# Nanobody design against a DUF503 domain-containing protein

The target is a DUF503 domain-containing protein from Pseudomonadota.

Target sequence: MPFSRIDNLPEGTLDADVWVAVVSLHLPEAQSLKGRRALVHPIVERAAKAGFAAADLSKGDRWQRAELAFAAVGRPGSGLKDRLSLFVDDLSRDPRLALLDVALEER

Starting nanobody, numbered sequentially along the chain: QVQLVESGGGLVQAGGSLRLSCAASGFTVSSYLMHWYRQAPGKEREWVAAISDGDGSTHYADSVKGRFTISRDNAKNTVYLQMNSLKPEDTAVYYCNVLVLPAPGDLGVYWGQGTQVTVSA

Backbone model:
Amino acid sequence: MPFSRIDNLPEGTLDADVWVAVVSLHLPEAQSLKGRRALVHPIVERAAKAGFAAADLSKGDRWQRAELAFAAVGRPGSGLKDRLSLFVDDLSRDPRLALLDVALEER
Amino acid sequence: QVQLVESGGGLVQAGGSLRLSCAASGFTVSSYLMHWYRQAPGKEREWVAAISDGDGSTHYADSVKGRFTISRDNAKNTVYLQMNSLKPEDTAVYYCNVLVLPAPGDLGVYWGQGTQVTVSA
């Protein structure tokens, strides 16, 4: 018996792009782990509003450092790298944050 | 093409002053948040000061407030750190730092090579 029409698609026609940005932050004004969370939480919310998944990868004992990941999925050629780059650039304009390192990678 | 070059470091007695420069190329300093950091031997990099894009609002670490002043000269595309009332605890390599997006998809974090400041007792 024939299966669904999706089984007839050419190989590669269902491609999706996945981009990840990993940022290392210095938070000069953080004075506690609670203070770090108060700075990080709005960043995670901004990422979600911009259409990105976000993860806080920070280790618990260094409250002036945060490690965050942001990811997007979309169609090939939809400008995911550019959108993610603009988000990180906008994030970098906050004087309460210093971006020590950024890695942008396609996955 | 983005490049940061620090200069102006040296040996100075406690109570003295130095002015550091961070000459930038490949981007316009007034368009980005610019930072000074420092690192003493065996210690983690420590944030010192920042100057915001646009109006140039300034921000300082508590340890340097009232003694250090960050500024910029847009015509020379250069950021400065005026350091007054220097203490031996200010001894470090001083770095300038920026995150820039000079072209679509070319996001990068840049550091200069650093300039050594040594404050003798």

All structures and effects here are computed rather than measured, with outcomes drawn from comparisons of predicted interfaces.

Mutant 1. The binder changes L33H and L99I together are predicted to bind worse than the starting design. In CDR1, L33 rests against target R93 and P95, while L99 in CDR3 meets target S92 and L99. The mutant has no reliable pose, so we cannot tell whether the polar histidine or the differently branched isoleucine is responsible.

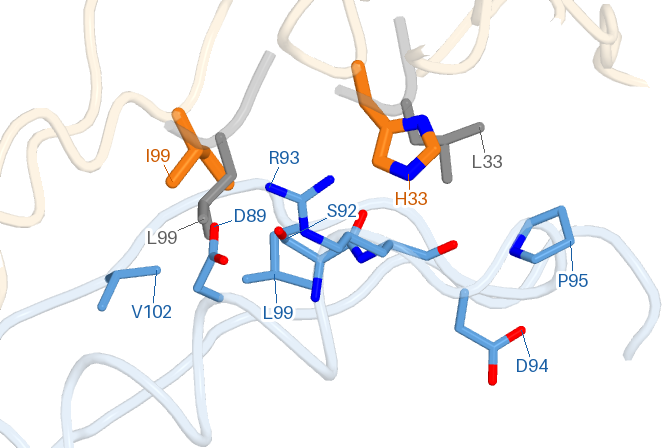
L33H and L99I near target S92, R93, P95 and L99, with old side chains gray, new ones orange and target residues blue. The close-ups each come from a single predicted structure, whose polar contacts are dashed; the discussion ignores those that don't recur across predictions.

Mutant 2. Y32K, in CDR1, ranks about the same as the start. The tyrosine lies against target R93. Lysine forms a salt bridge with target D89 but brings its positive charge close to R93, and some neighbouring packing is lost. These effects plausibly cancel, and the change is not kept.

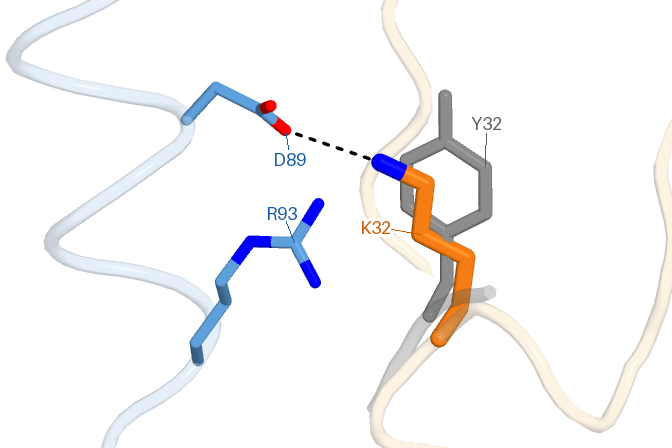
Y32K with target D89 and R93.

Mutant 3. D53Y, in CDR2, is expected to hurt. The aspartate forms a salt bridge with target R93, which tyrosine cannot reproduce. That loss may matter, though the mutant's placement is too uncertain to show what the ring does.

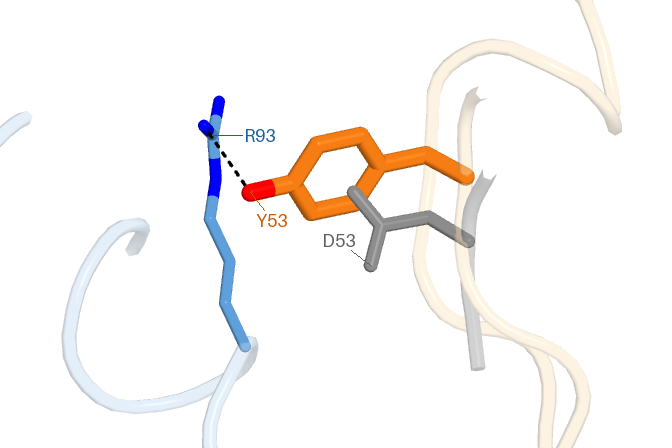
D53Y beside target R93.

Mutant 4. Combining Y32W, D53E and G105S ranks worse than the start. Binder Y32 and D53 both engage target R93, and the backbone of G105 in CDR3 hydrogen-bonds to target K81 and D82. Each replacement is larger, but without a dependable pose crowding is only a guess.

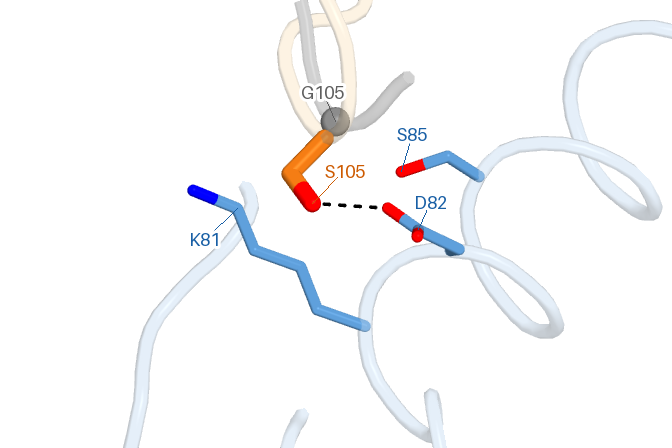
G105S with target K81, D82 and S85.

Mutant 5. With P102L and L107M in CDR3, the nanobody is predicted to bind far better, and this becomes the current lead. Binder position 102 has no steady target contact before or after. M107 keeps the leucine's packing on target helix residues S85, V88 and D89 and also reaches L104 on the target strand. Nearby, binder P104 now touches target D82, and the G105 backbone trades its hydrogen bond to D82 for one to S85. Methionine's reach may help, as may freeing the loop from a proline, but the two changes are not separated.

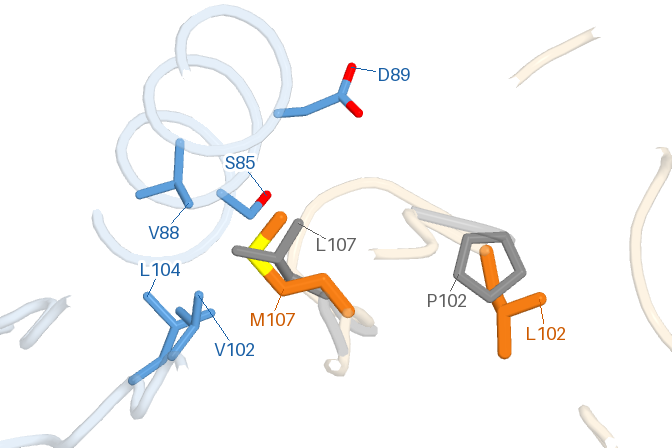
L107M and P102L with target S85, V88, D89, V102 and L104.

Mutant 6. The trio L33E, H35M and V109I ranks far worse than the current lead. In the lead, CDR1 residues L33 and H35 sit by target R93 and A98, and V109 in CDR3 lies along target L100, D101 and V102. Glutamate might seem a natural partner for the arginine, yet no convincing pose emerges, and no single change can be blamed.

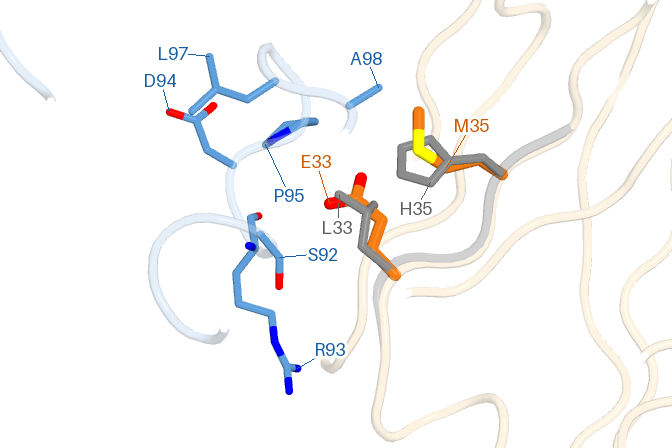
L33E and H35M laid onto the earlier design's pose, near target R93, P95 and A98.

Mutant 7. D53W alone is predicted to bind worse. Aspartate both packs against target R93 and pairs with its charge, whereas tryptophan only packs, and binder Y32 loses its contact with R93. With these neighbours, the ring apparently fails to repay the lost salt bridge.

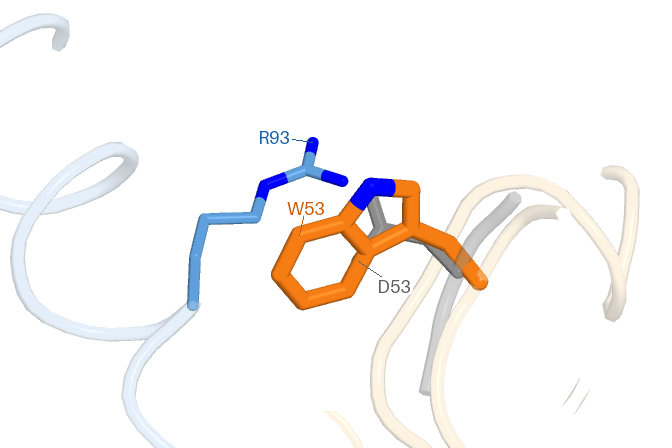
D53W against target R93.

Mutant 8. Together, L99W and M107L are expected to hurt greatly. Tryptophan keeps the contacts with target S92 and L99, adds L100, D101 and V102, and hydrogen-bonds to the target L99 backbone. However, leucine at 107 gives up target S85 and L104, and binder H35, L101 and V109 all lose packing. The bulky ring may displace its neighbours, or the loss of methionine may dominate. Extra contacts at one residue need not improve the whole interface.

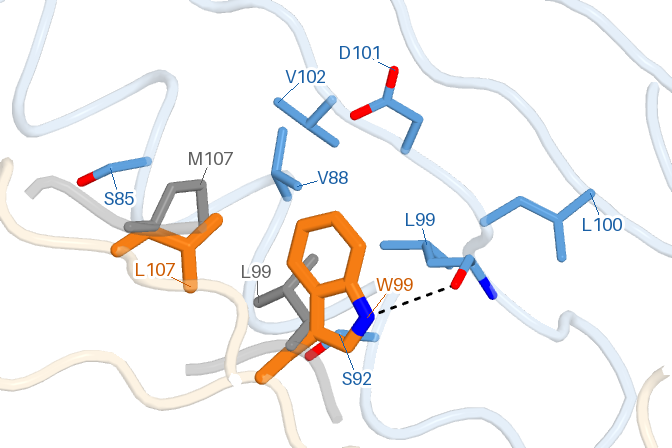
L99W and M107L with target S85, V88, S92 and L99 to V102.

Mutant 9. M107P ranks far worse, so the current lead stands. Methionine spans target S85, V88, D89 and L104, and its replacement leaves no trustworthy pose. Proline probably lacks the reach and may also bend CDR3 unfavorably.

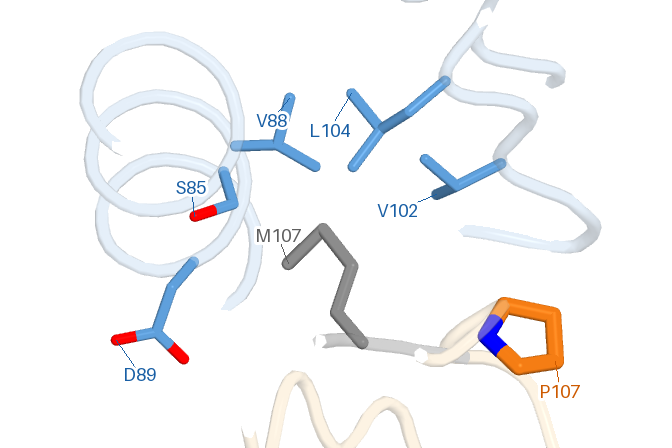
M107P laid onto the earlier design's pose, with target S85, V88, D89 and L104.

Mutant 10. L99F is predicted to bind better and is carried forward as the current lead. Where leucine touches target S92 and L99, phenylalanine also reaches V88, D89 and V102. Its flat, nonpolar ring seems to fill the space between the target's helix and strand. That apparently outweighs losses elsewhere, including the hydrogen bond from binder G105 to target K81.

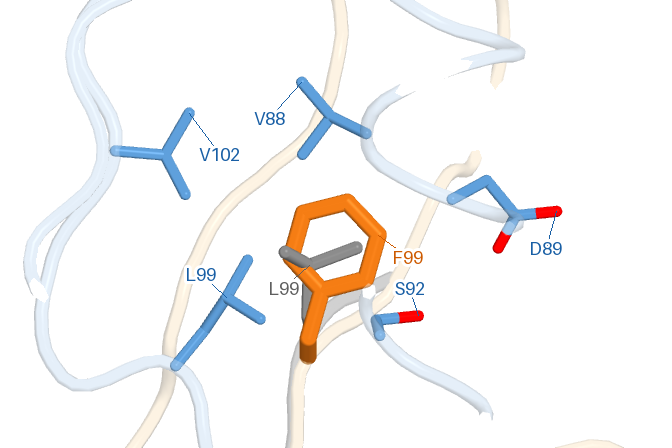
L99F among target V88, D89, S92, L99 and V102.

Mutant 11. The pair L33D and H59M ranks far worse. Leucine packs on target R93, but aspartate only grazes the stretch from S92 to P95 and forms no salt bridge. In CDR2, methionine keeps the histidine's contact with target P95 and adds P28 and E29, and the binder framework also gains contacts. An unpaired charge at position 33 is a plausible cause, although it is not tested alone.

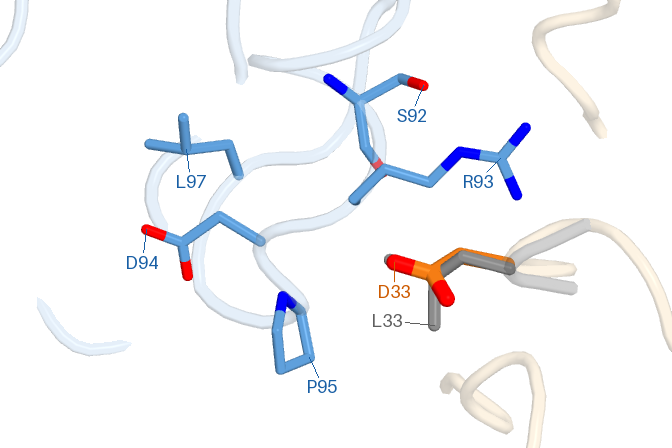
L33D beside target S92, R93, D94 and P95.

Mutant 12. L101A, in CDR3, is predicted to bind far worse. Leucine lies on target S85 and D89, while alanine reaches only D89, and the hydrogen bond from binder G105 to S85 also disappears. The larger side chain probably both covers the helix and holds the loop in place.

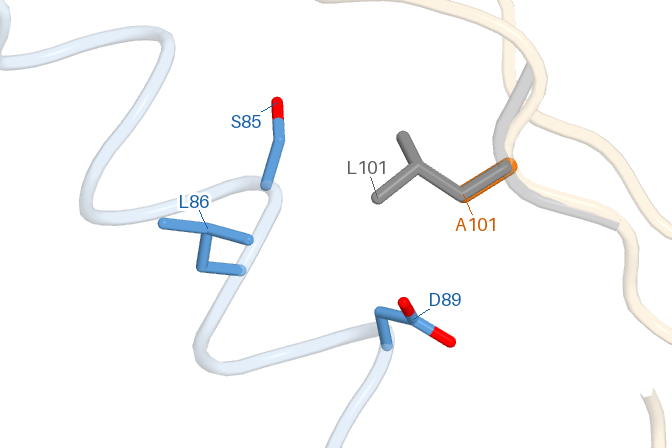
L101A with target S85, L86 and D89.

Mutant 13. Making L33F, L101V and V109L at once is expected to hurt badly. The original residues pack against target R93, the S85 and D89 patch, and the L99 to D101 strand, respectively. All replacements are hydrophobic, so shape may be the difficulty, but the pose is too uncertain to locate it.

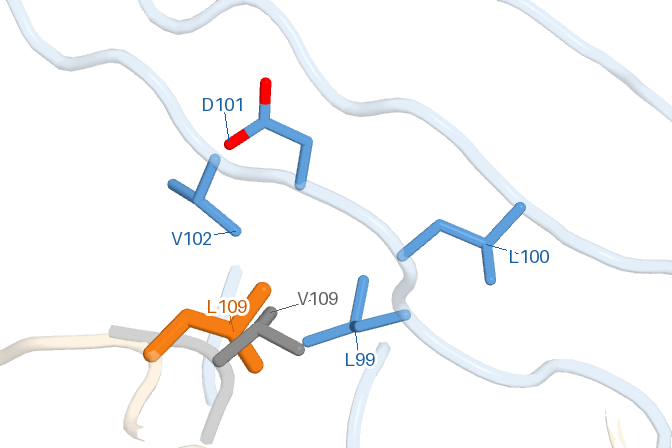
V109L with target L99, L100, D101 and V102.

Mutant 14. L33E, F99L and L101N give a design that ranks far worse, and it docks differently. Binder position 33 leaves target R93 for a salt bridge with R65. Position 99 leaves the helix and strand for target R62, W63 and Q64, and N101 has no lasting contact where leucine covered S85 and D89. Weakening several nonpolar contacts together may release the original pose.

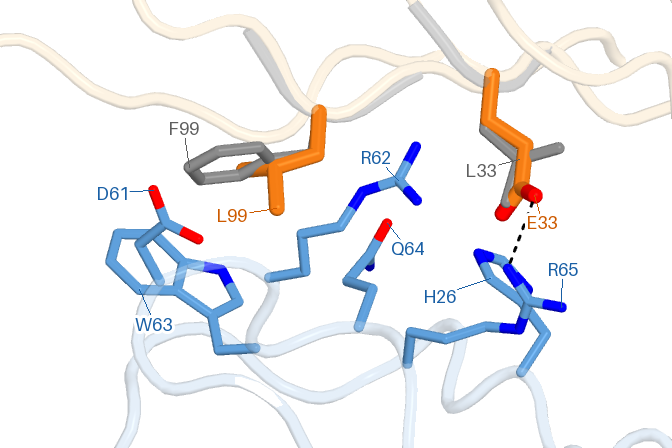
F99L and L33E, with the old binder laid onto the new pose, near target R62, W63, Q64 and R65.

Mutant 15. L33V, D53W and H59F together are predicted to bind better, and all three enter the current lead. Valine keeps the packing on target R93 and adds P95. Tryptophan replaces the salt bridge with packing on R93 and a hydrogen bond to its backbone, while phenylalanine takes over the histidine's contact with P95. Elsewhere, binder Y37 and W47 gain packing, and N97 hydrogen-bonds to the target L99 backbone. Since D53W ranks worse alone in mutant 7, context seems to matter. The smaller valine may make room for the ring, though no change here earns separate credit.

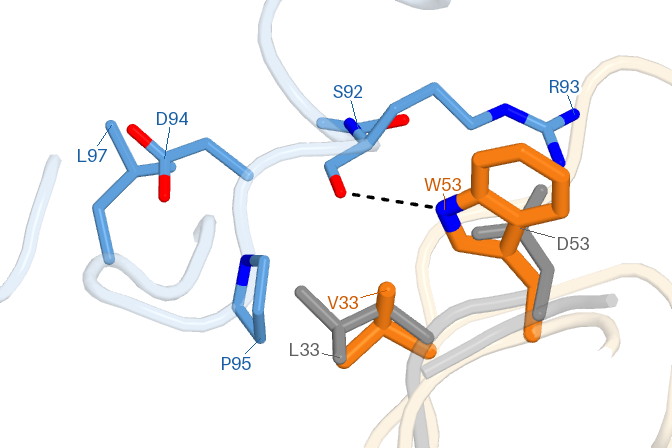
L33V and D53W with target S92, R93, D94 and P95.

Mutant 16. S31T, F59V and F99L rank far worse than the current lead. In CDR1, threonine loses the backbone hydrogen bond that serine makes to target R93. V59 still touches target P95, but leucine at 99 no longer reaches target V88 or D89. Binder N97 and W111 also lose their hydrogen bonds to the target strand. Mutant 10 suggests that removing the ring at 99 explains part of the drop.

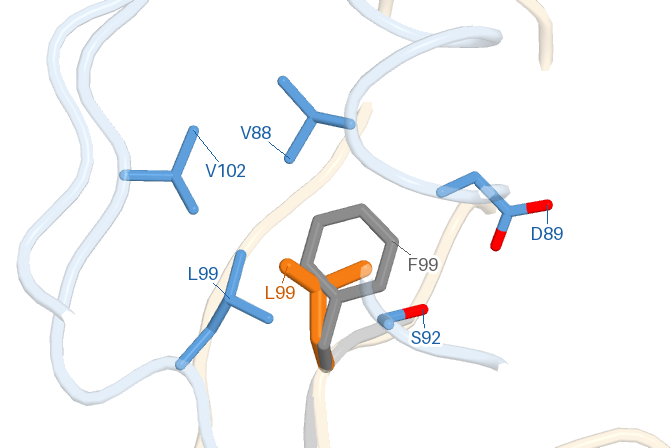
F99L with target V88, D89, S92, L99 and V102.

Mutant 17. With W53G, F99L and M107I, the design is predicted to bind worse. Glycine gives up the tryptophan's contacts with target R93, and leucine retains only target S92 and L99. Isoleucine keeps most of the methionine's partners, exchanging target V102 for D89. The strand hydrogen bonds from binder N97 and W111 are again lost. Reduced packing is a likely cause, but each change's share is unknown.

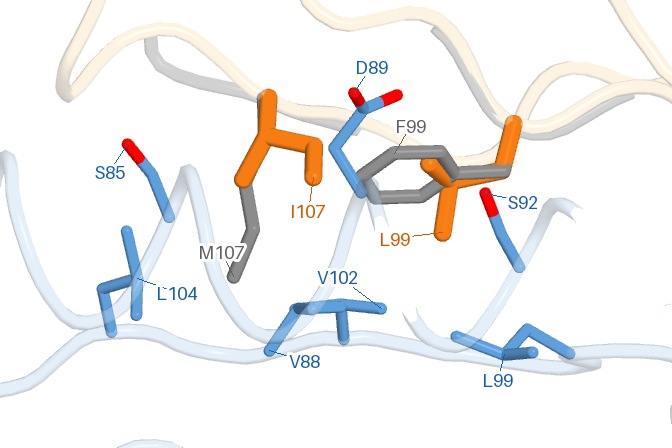
M107I and F99L with target S85, V88, D89, S92, L99, V102 and L104.

The best design overall is mutant 15, which carries L33V, D53W, H59F, L99F, P102L and L107M. It ranks far better than the start, and its interface is predicted with confidence.

Final sequence: QVQLVESGGGLVQAGGSLRLSCAASGFTVSSYVMHWYRQAPGKEREWVAAISWGDGSTFYADSVKGRFTISRDNAKNTVYLQMNSLKPEDTAVYYCNVFVLLAPGDMGVYWGQGTQVTVSA

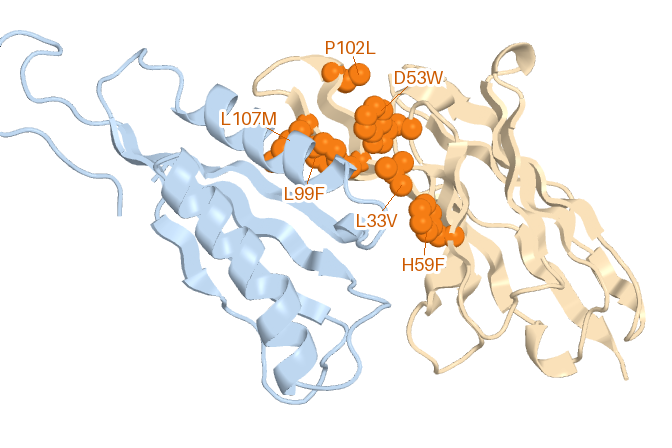
The final complex, with the target pale blue, the binder pale orange and side chains that differ from the start as orange spheres.

The predictions favor a CDR3 that covers the target helix from S85 to S92 and the strand from L99 to L104 with well-fitted nonpolar side chains. That means phenylalanine at binder position 99, leucine at 101 and methionine at 107, which arrives together with leucine at 102. Binder V109 lies along the strand, and N97 and W111 hydrogen-bond to its backbone.

Around target R93 and P95, the favored combination is a small hydrophobic residue at binder position 33 and aromatics at 53 and 59, with S31 and Y32 retained. Without those changed neighbours, aspartate at 53 ranks above tryptophan. The unchanged framework completes the site, with Y37 and W47 on target H26 and E44 paired with target R62 and R65.

The predictions argue against alanine at binder position 101, proline at 107 and a lone aromatic substitution at 53. Polar or acidic residues at 33 and tryptophan at 99 also look unfavorable, though they are seen only alongside other changes.